Target, an acyl carrier protein from an unclassified Streptomyces: MDSMRIDTDRATRRALIRDVAVAIFSAEPAAVEAATDFEKDLDVDSLLAVEFVVELESVLGVPLHVDQIPALMAGLDGAYDTVAETAGW

Starting minibinder: SLEDLEEIARIIRIAPNFISRFIKKVRRKSKGEDEEAVERYIERRVSRTIRLFADRIRREFFN

Predicted structure:
């Protein structure tokens, strides 16, 4: 029971991060899911990276910092882990 | 609140570095292309980012 709620929360939060990446990077959802390095795989530049951080803060309500950009660019799972670590999920 | 102002000030202080990195990368990757078109692209992209920050700051203070 608790395992099902935790899995649902992770899936929902991960989907929110993916949707932000899709919108900000102008990338296909499948490409976001497959990327292991947003900067290399999706050609994310420094402006898109800053926009991504700002939008993530807004959508998730989690205080993020631009110093976390390298970790946030490490694919969707890396971005999730970074946000979860900051938020205490 | 003071904490919100400090975070906004930090973003403003850091953002110019990211803008500078972007401009340098675009100019490097676009050598040999139409320079006027490259400059318009840079202006468009940087202006969009600045507008996003301004809108965020406006929402924080004016709702």
């Amino acid at each position: 029971m608790d395992s099902m709620r935790i899995d649902t929360d992770r899936a929902t939060r991960r989907a929110l991060i993916r949707d932000v990446a899709v919108a900000i990077f102008s990338a296909e959802p499948a490409a976001v899911e497959a990327a292991t390095d947003f900067e290399k795989d999706l050609d994310v530049d420094s402006l898109l990276a800053v926009e991504f951080v700002v939008e993530l803060e807004s959508v998730l309500g989690v205080p993020l910092h631009v110093d976390q950009i390298p970790a946030l660019m490490a694919g969707l799972d890396g971005a999730y882990d970074t946000v979860a670590e900051t938020a205490g999920w | 609140s003071l904490e919100d102002l400090e975070e906004i000030a930090r973003i403003i202080r850091i953002a110019p570095n990211f803008i500078s990195r972007f401009i340098k990368k675009v100019r490097r990757k676009s050598k040999g292309e139409d320079e006027e078109a490259v400059e318009r692209y840079i202006e468009r992209r940087v202006s969009r980012t600045i507008r996003l920050f301004a809108d965020r700051i406006r929402r924080e203070f004016f709702n």

Nothing was assayed, so every structure and every effect on binding here is a model's prediction.

## Design 1

Scoring of F18N with F22G placed predicted binding below the baseline, the starting design. On binder helix 1, Phe18 had packed against the target's Ser46, Val50, Val66 and Ile69, and Phe22 against its Asp45 and Leu47. Both made backbone hydrogen bonds to Ser46. Without the rings the model found no reliable binding arrangement, plausibly because too little nonpolar surface remained.

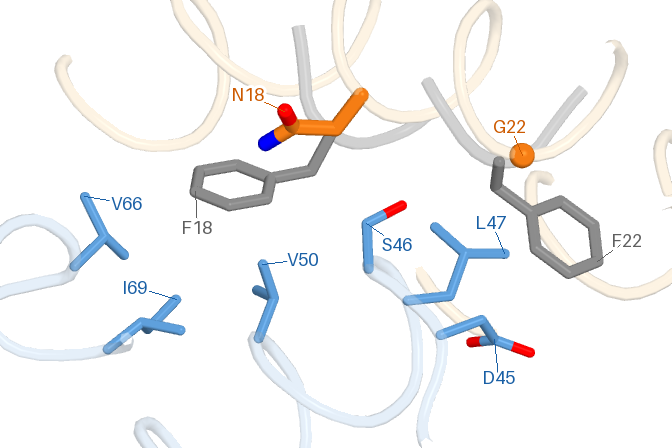
F18N and F22G overlaid on the baseline pose, with old side chains gray, new ones orange and target residues, including Ser46, Leu47 and Val50, blue. Each close-up shows one of several predicted models, with close polar atoms joined by dashes; the text counts only contacts that most of the models share.

## Design 2

The computed effect of E35P, D55N and R56K on target engagement was a large improvement. All three lay on binder helix 2, but only position 56 made steady contact. Like arginine, Lys56 packed on the target's Val54 and formed a salt bridge with Glu57. It also packed against Glu57, and its hydrogen bond moved from the backbone of Val54 to that of Leu64. Lysine may have fitted better, or removing two acids may have suited this acidic target. The three changes together became the baseline.

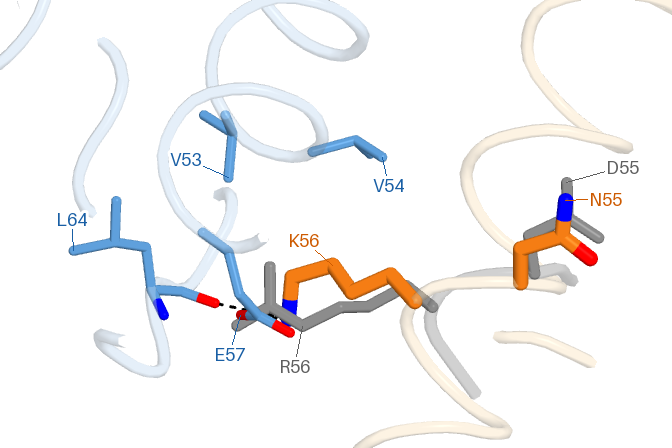
R56K and D55N near the target's Val54, Glu57 and Leu64.

## Design 3

With F22T and K25Y, predicted binding suffered badly. The changes removed Phe22's ring from the target's Asp45 and Leu47, along with the charge that had paired binder Lys25 with target Asp43. No dependable complex emerged, and either loss could have been responsible.

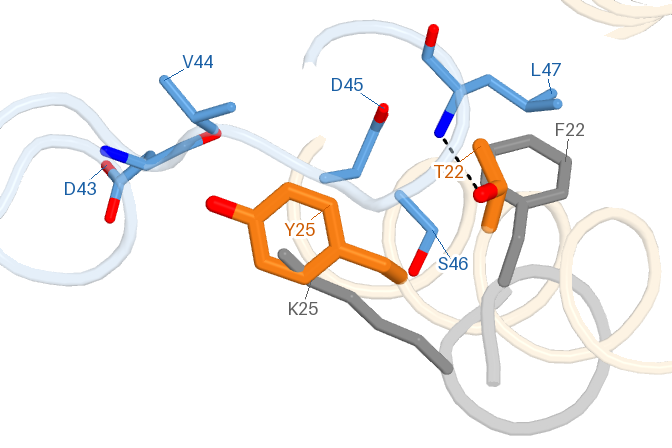
F22T and K25Y beside the target's Asp43, Asp45 and Leu47.

## Design 4

K56M was predicted to be detrimental to binding. Methionine lay against the target's Val66, giving up lysine's contacts with Val54, Glu57 and Leu64, while binder Thr49 lost its hold on target Glu51. The amine probably mattered, since methionine can neither form a salt bridge nor donate a side-chain hydrogen bond.

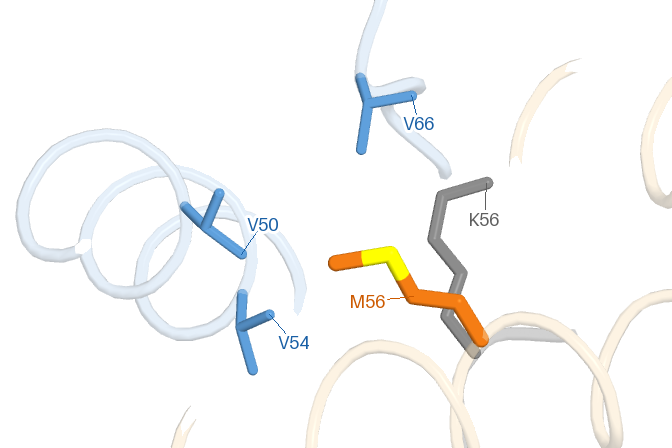
K56M with the target's Val50, Val54 and Val66.

## Design 5

The model suggested that A15F enhanced recognition of the target. On binder helix 1, Ala15 had only grazed the target's Val66, whereas phenylalanine packed on Val50. Covering that nonpolar side chain probably outweighed the lost contact between binder Phe53 and target Val54. A15F joined the baseline.

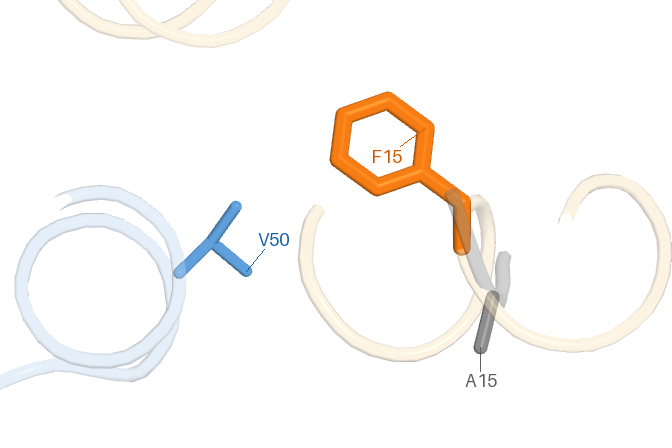
A15F beside the target's Val50.

## Design 6

Together, F15S and R48H lowered predicted affinity. Serine lost Phe15's packing on the target's Val50. On binder helix 2, the shorter, mostly neutral histidine hardly reached target Glu51, Arg48's salt-bridge partner. Both losses may have contributed.

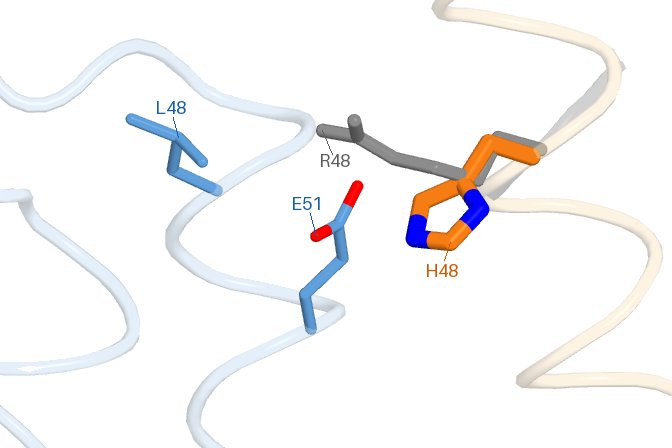
R48H near the target's Leu48 and Glu51.

## Design 7

Scoring of E7D, F18L and T49R put predicted binding about level with the baseline. Binder Asp7 and Leu18 made no steady contact. Thr49 had packed on the target's Leu47, Val50 and Glu51, while Arg49 formed salt bridges with its Glu51 and Glu55. The binder sat differently, so this said little about tolerance in the original pose. The changes were not kept.

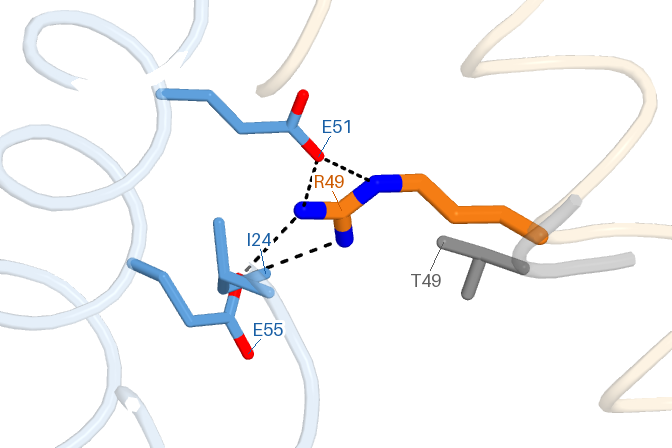
T49R with the target's Ile24, Glu51 and Glu55.

## Design 8

The modelled effect of F22L, K29F and K56V on engagement was a steep reduction. The binder lost the Phe22 ring and the lysines that had paired with the target's Asp43 and Glu57, and it could no longer be placed with confidence. Added hydrophobicity seemed a poor substitute for those charges, though no single change could be blamed.

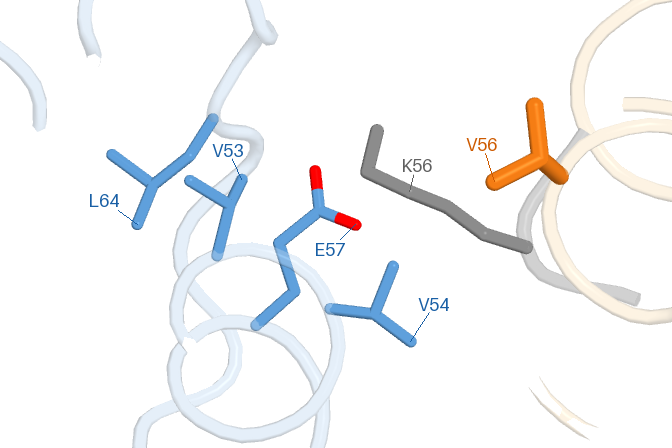
K56V near the target's Val54, Glu57 and Leu64.

## Design 9

With L2E and L52K, predicted binding was essentially unaffected. Binder position 2 stayed clear of the target. On helix 2, Lys52 kept leucine's packing on target Glu51 and added a salt bridge, perhaps of little value because binder Arg48 already paired with that acid. The baseline stood.

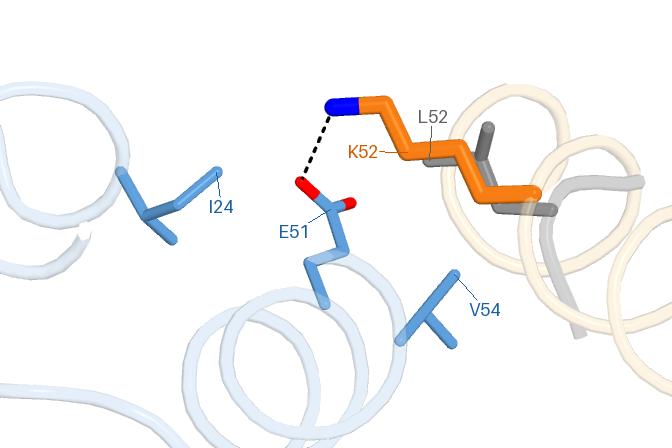
L52K with the target's Ile24, Glu51 and Val54.

## Design 10

F18Y with R45K was predicted to be highly detrimental. Binder Tyr18 retained phenylalanine's contacts except with target Val66. On helix 2, Lys45 lost arginine's salt bridge to target Asp45 and merely brushed Leu47, while binder Thr49 let go of target Glu51. Lysine may have lacked the necessary reach, but this pair could not separate the two effects.

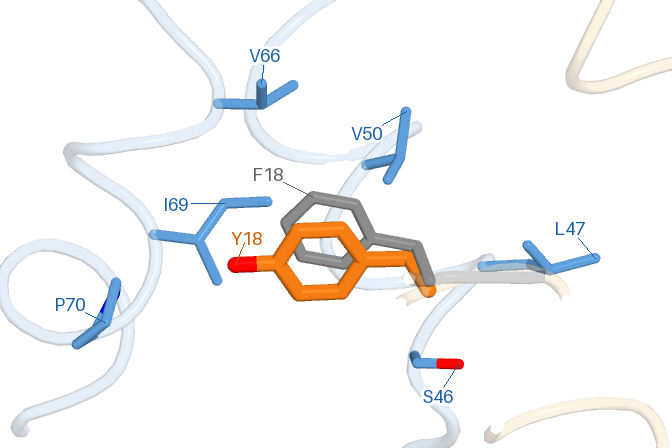
F18Y among the target's Ser46, Val50, Val66 and Ile69.

## Design 11

The model suggested that F22V severely hindered recognition. This change alone left no credible complex. Valine, though nonpolar, is short and favors helices less, and it probably could not cover the target's Asp45 and Leu47 as the flat ring had. Losing Phe22 could therefore have accounted for designs 1, 3 and 8 too.

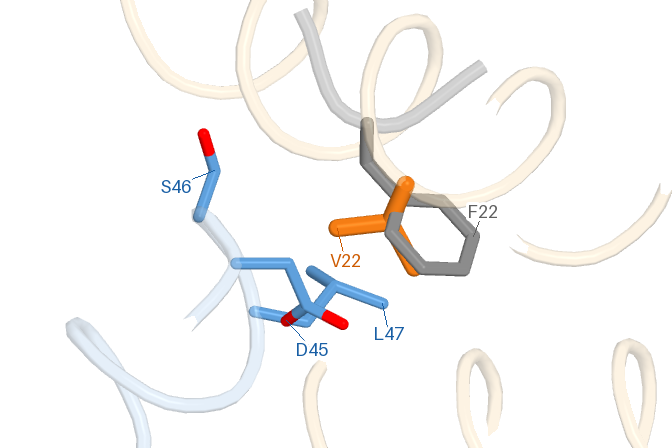
F22V beside the target's Asp45, Ser46 and Leu47.

## Design 12

K24A left predicted affinity about the same. Neither lysine nor alanine at this helix 1 position made steady contact with the target, which likely explained the indifference. It was not carried forward.

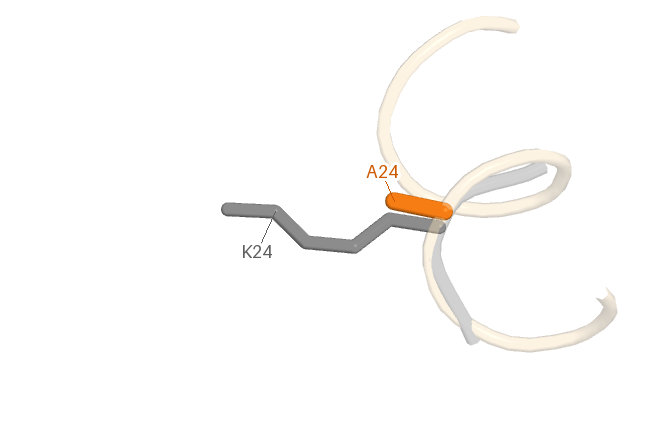
K24A, with no target residue near enough to draw.

## Design 13

Scoring of L2E, F18Y and L52K placed predicted binding roughly level with the baseline. Binder Glu2 made no steady contact, and Lys52 again paired with target Glu51. Tyr18 traded packing on target Val66 for a hydrogen bond to its backbone. Comparison with design 9 suggested that tyrosine was about neutral, making R45K the likelier cause of the drop in design 10. None of the changes was kept.

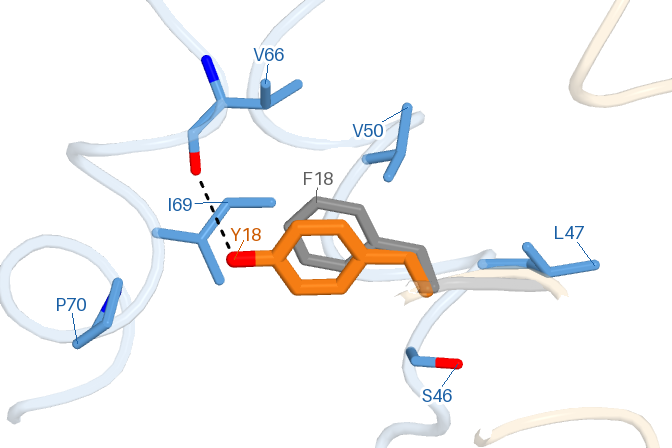
F18Y with the target's Ser46, Val50, Val66 and Ile69.

## Design 14

The predicted effect of I19L, F22Y and R45M on engagement was a sharp reduction. Binder Ile19 had only skimmed target Leu47, but the other changes added a hydroxyl to the Phe22 ring and removed the charge facing target Asp45. The model settled on no convincing pose. Whether position 22 could accept tyrosine on its own remained open.

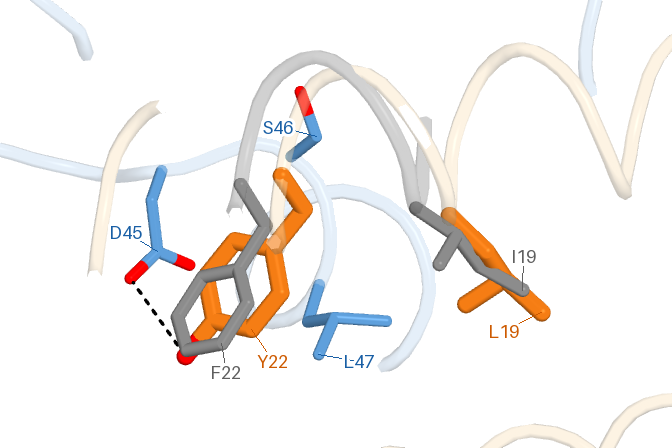
F22Y and I19L near the target's Asp45, Ser46 and Leu47.

## Design 15

With V46M, modelled binding suffered greatly. Both valine and methionine at this helix 2 position made only marginal contact with target Leu47, but neighboring contacts shifted. Binder Phe15 moved from target Val50 to Leu47, and binder Thr49 lost its packing on both. The longer side chain may have disturbed how the binder's helices sat against the target.

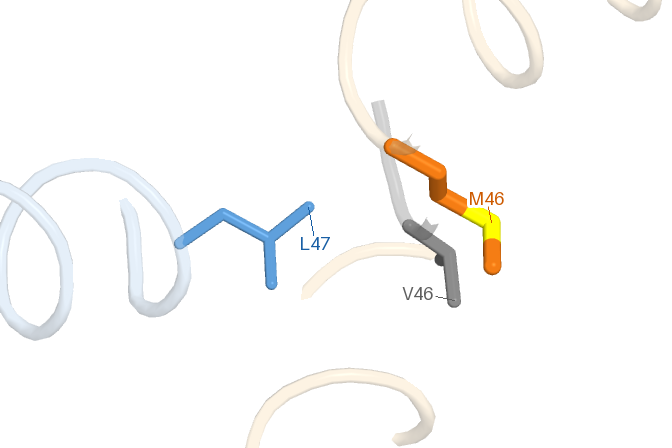
V46M beside the target's Leu47.

## Design 16

I19L with K56W was expected to be strongly detrimental to binding. Binder Leu19 remained at the fringe of target Leu47. Trp56 packed on the target's Val54, Glu57 and Ser58 but lost lysine's salt bridge and hydrogen bond, and binder Phe15 and Thr49 shifted as in design 15. Bulk apparently did not replace charge, although I19L may have contributed.

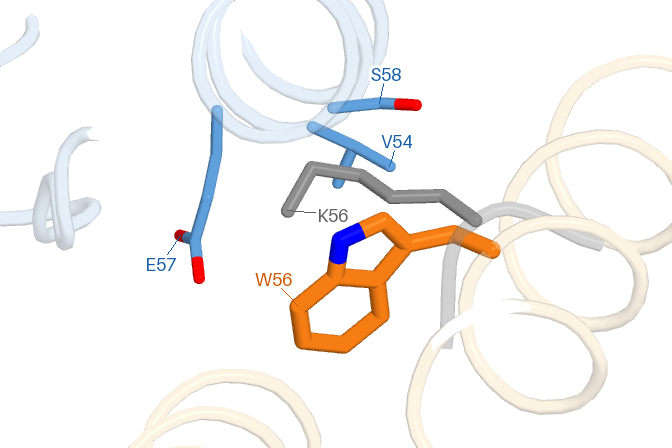
K56W against the target's Val54, Glu57 and Ser58.

## Design 17

The model suggested that R45Y greatly hindered recognition. Tyrosine could not reproduce binder Arg45's salt bridge to target Asp45, and no trustworthy pose remained. Together with the lysine and methionine designs, this pointed to a need for arginine's long reach and charged guanidinium group.

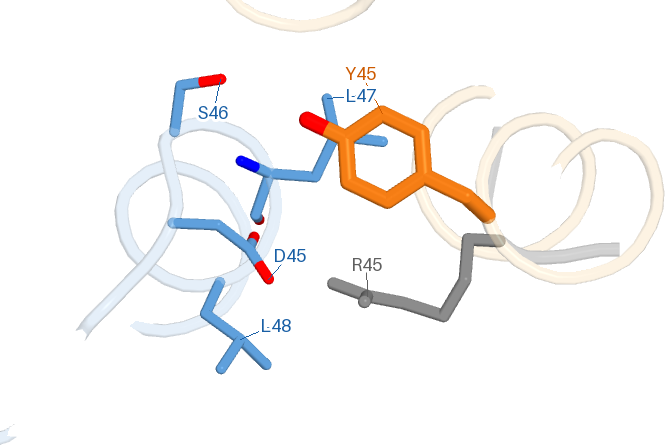
R45Y overlaid on the baseline pose near the target's Asp45, Leu47 and Leu48.

## Design 18

F53E lowered predicted affinity sharply. On binder helix 2, Phe53 had packed on the target's Val50 and Val66. With glutamate the binding arrangement became uncertain, probably because a negative charge was ill suited to a nonpolar patch on an already acidic protein.

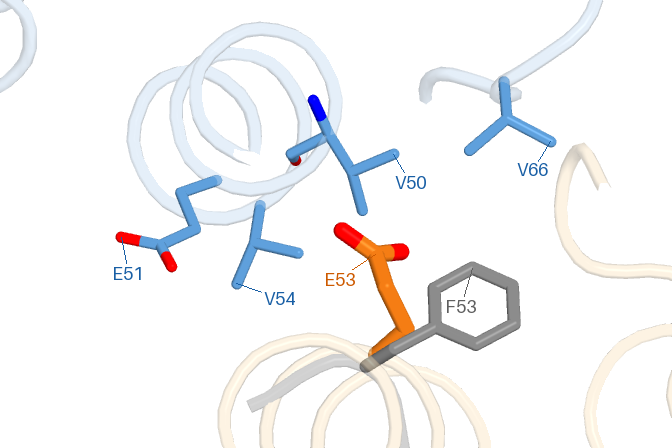
F53E overlaid on the baseline pose near the target's Val50, Glu51, Val54 and Val66.

## Design 19

Scoring of I11A with F18Y placed predicted binding above the baseline. On binder helix 1, Ile11 had lightly touched the target's His65 and Val66, whereas Ala11 packed on His65. Binder Arg10 also gained packing there, and Glu7 a backbone hydrogen bond. Tyr18 kept its contacts with target Ser46, Val50 and Ile69 but not Val66. The smaller alanine may have let the helix approach the His65 loop, though it was never tried alone. Both changes were kept.

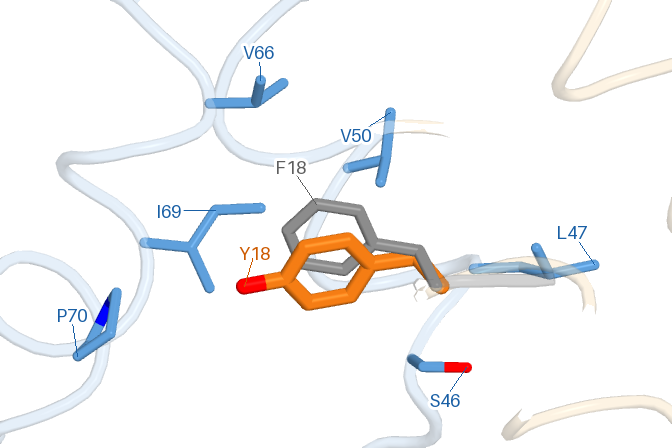
F18Y among the target's Ser46, Val50, Ile69 and Pro70.

## The resulting binder

Design 19 was the best overall, carrying I11A, A15F, F18Y, E35P, D55N and R56K. It had a confidently modelled interface and far better predicted binding than the start.

Final sequence: SLEDLEEIARAIRIFPNYISRFIKKVRRKSKGEDPEAVERYIERRVSRTIRLFANKIRREFFN

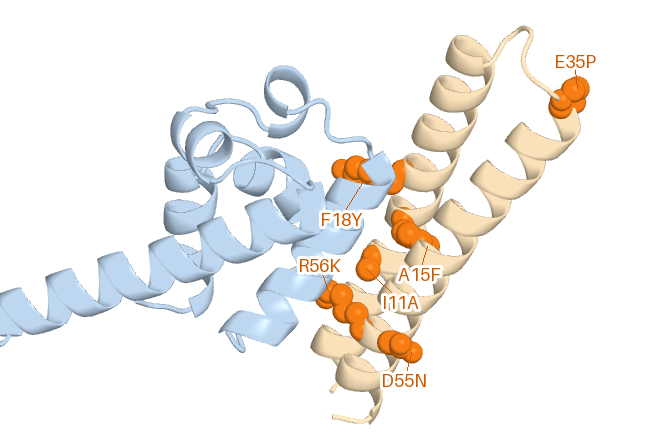
The final complex, with the target pale blue, the binder pale orange and side chains differing from the start as orange spheres.

## What the target wanted

The predictions favored an aromatic core on the binder. Phe22 covered the target's Asp45 and Leu47, Phe15 its Val50, and Phe53 its Val66, while phenylalanine or tyrosine at 18 lay over Ser46, Val50 and Ile69. Binder Thr49 added packing and a hydrogen bond to target Glu51.

Around that core, they favored positive side chains facing the target's acids, especially Arg45 toward Asp45 and Lys56 toward Glu57 and the Leu64 backbone. Binder Lys25 and Arg48 paired with target Asp43 and Glu51, though neither was tested alone. A small residue at binder position 11 appeared to suit the His65 loop, and positions 2, 24 and 52 tolerated the changes tried.

The predictions argued against replacing binder Phe22 or Arg45, removing the charge at 56, lengthening Val46, or putting an acid at 53.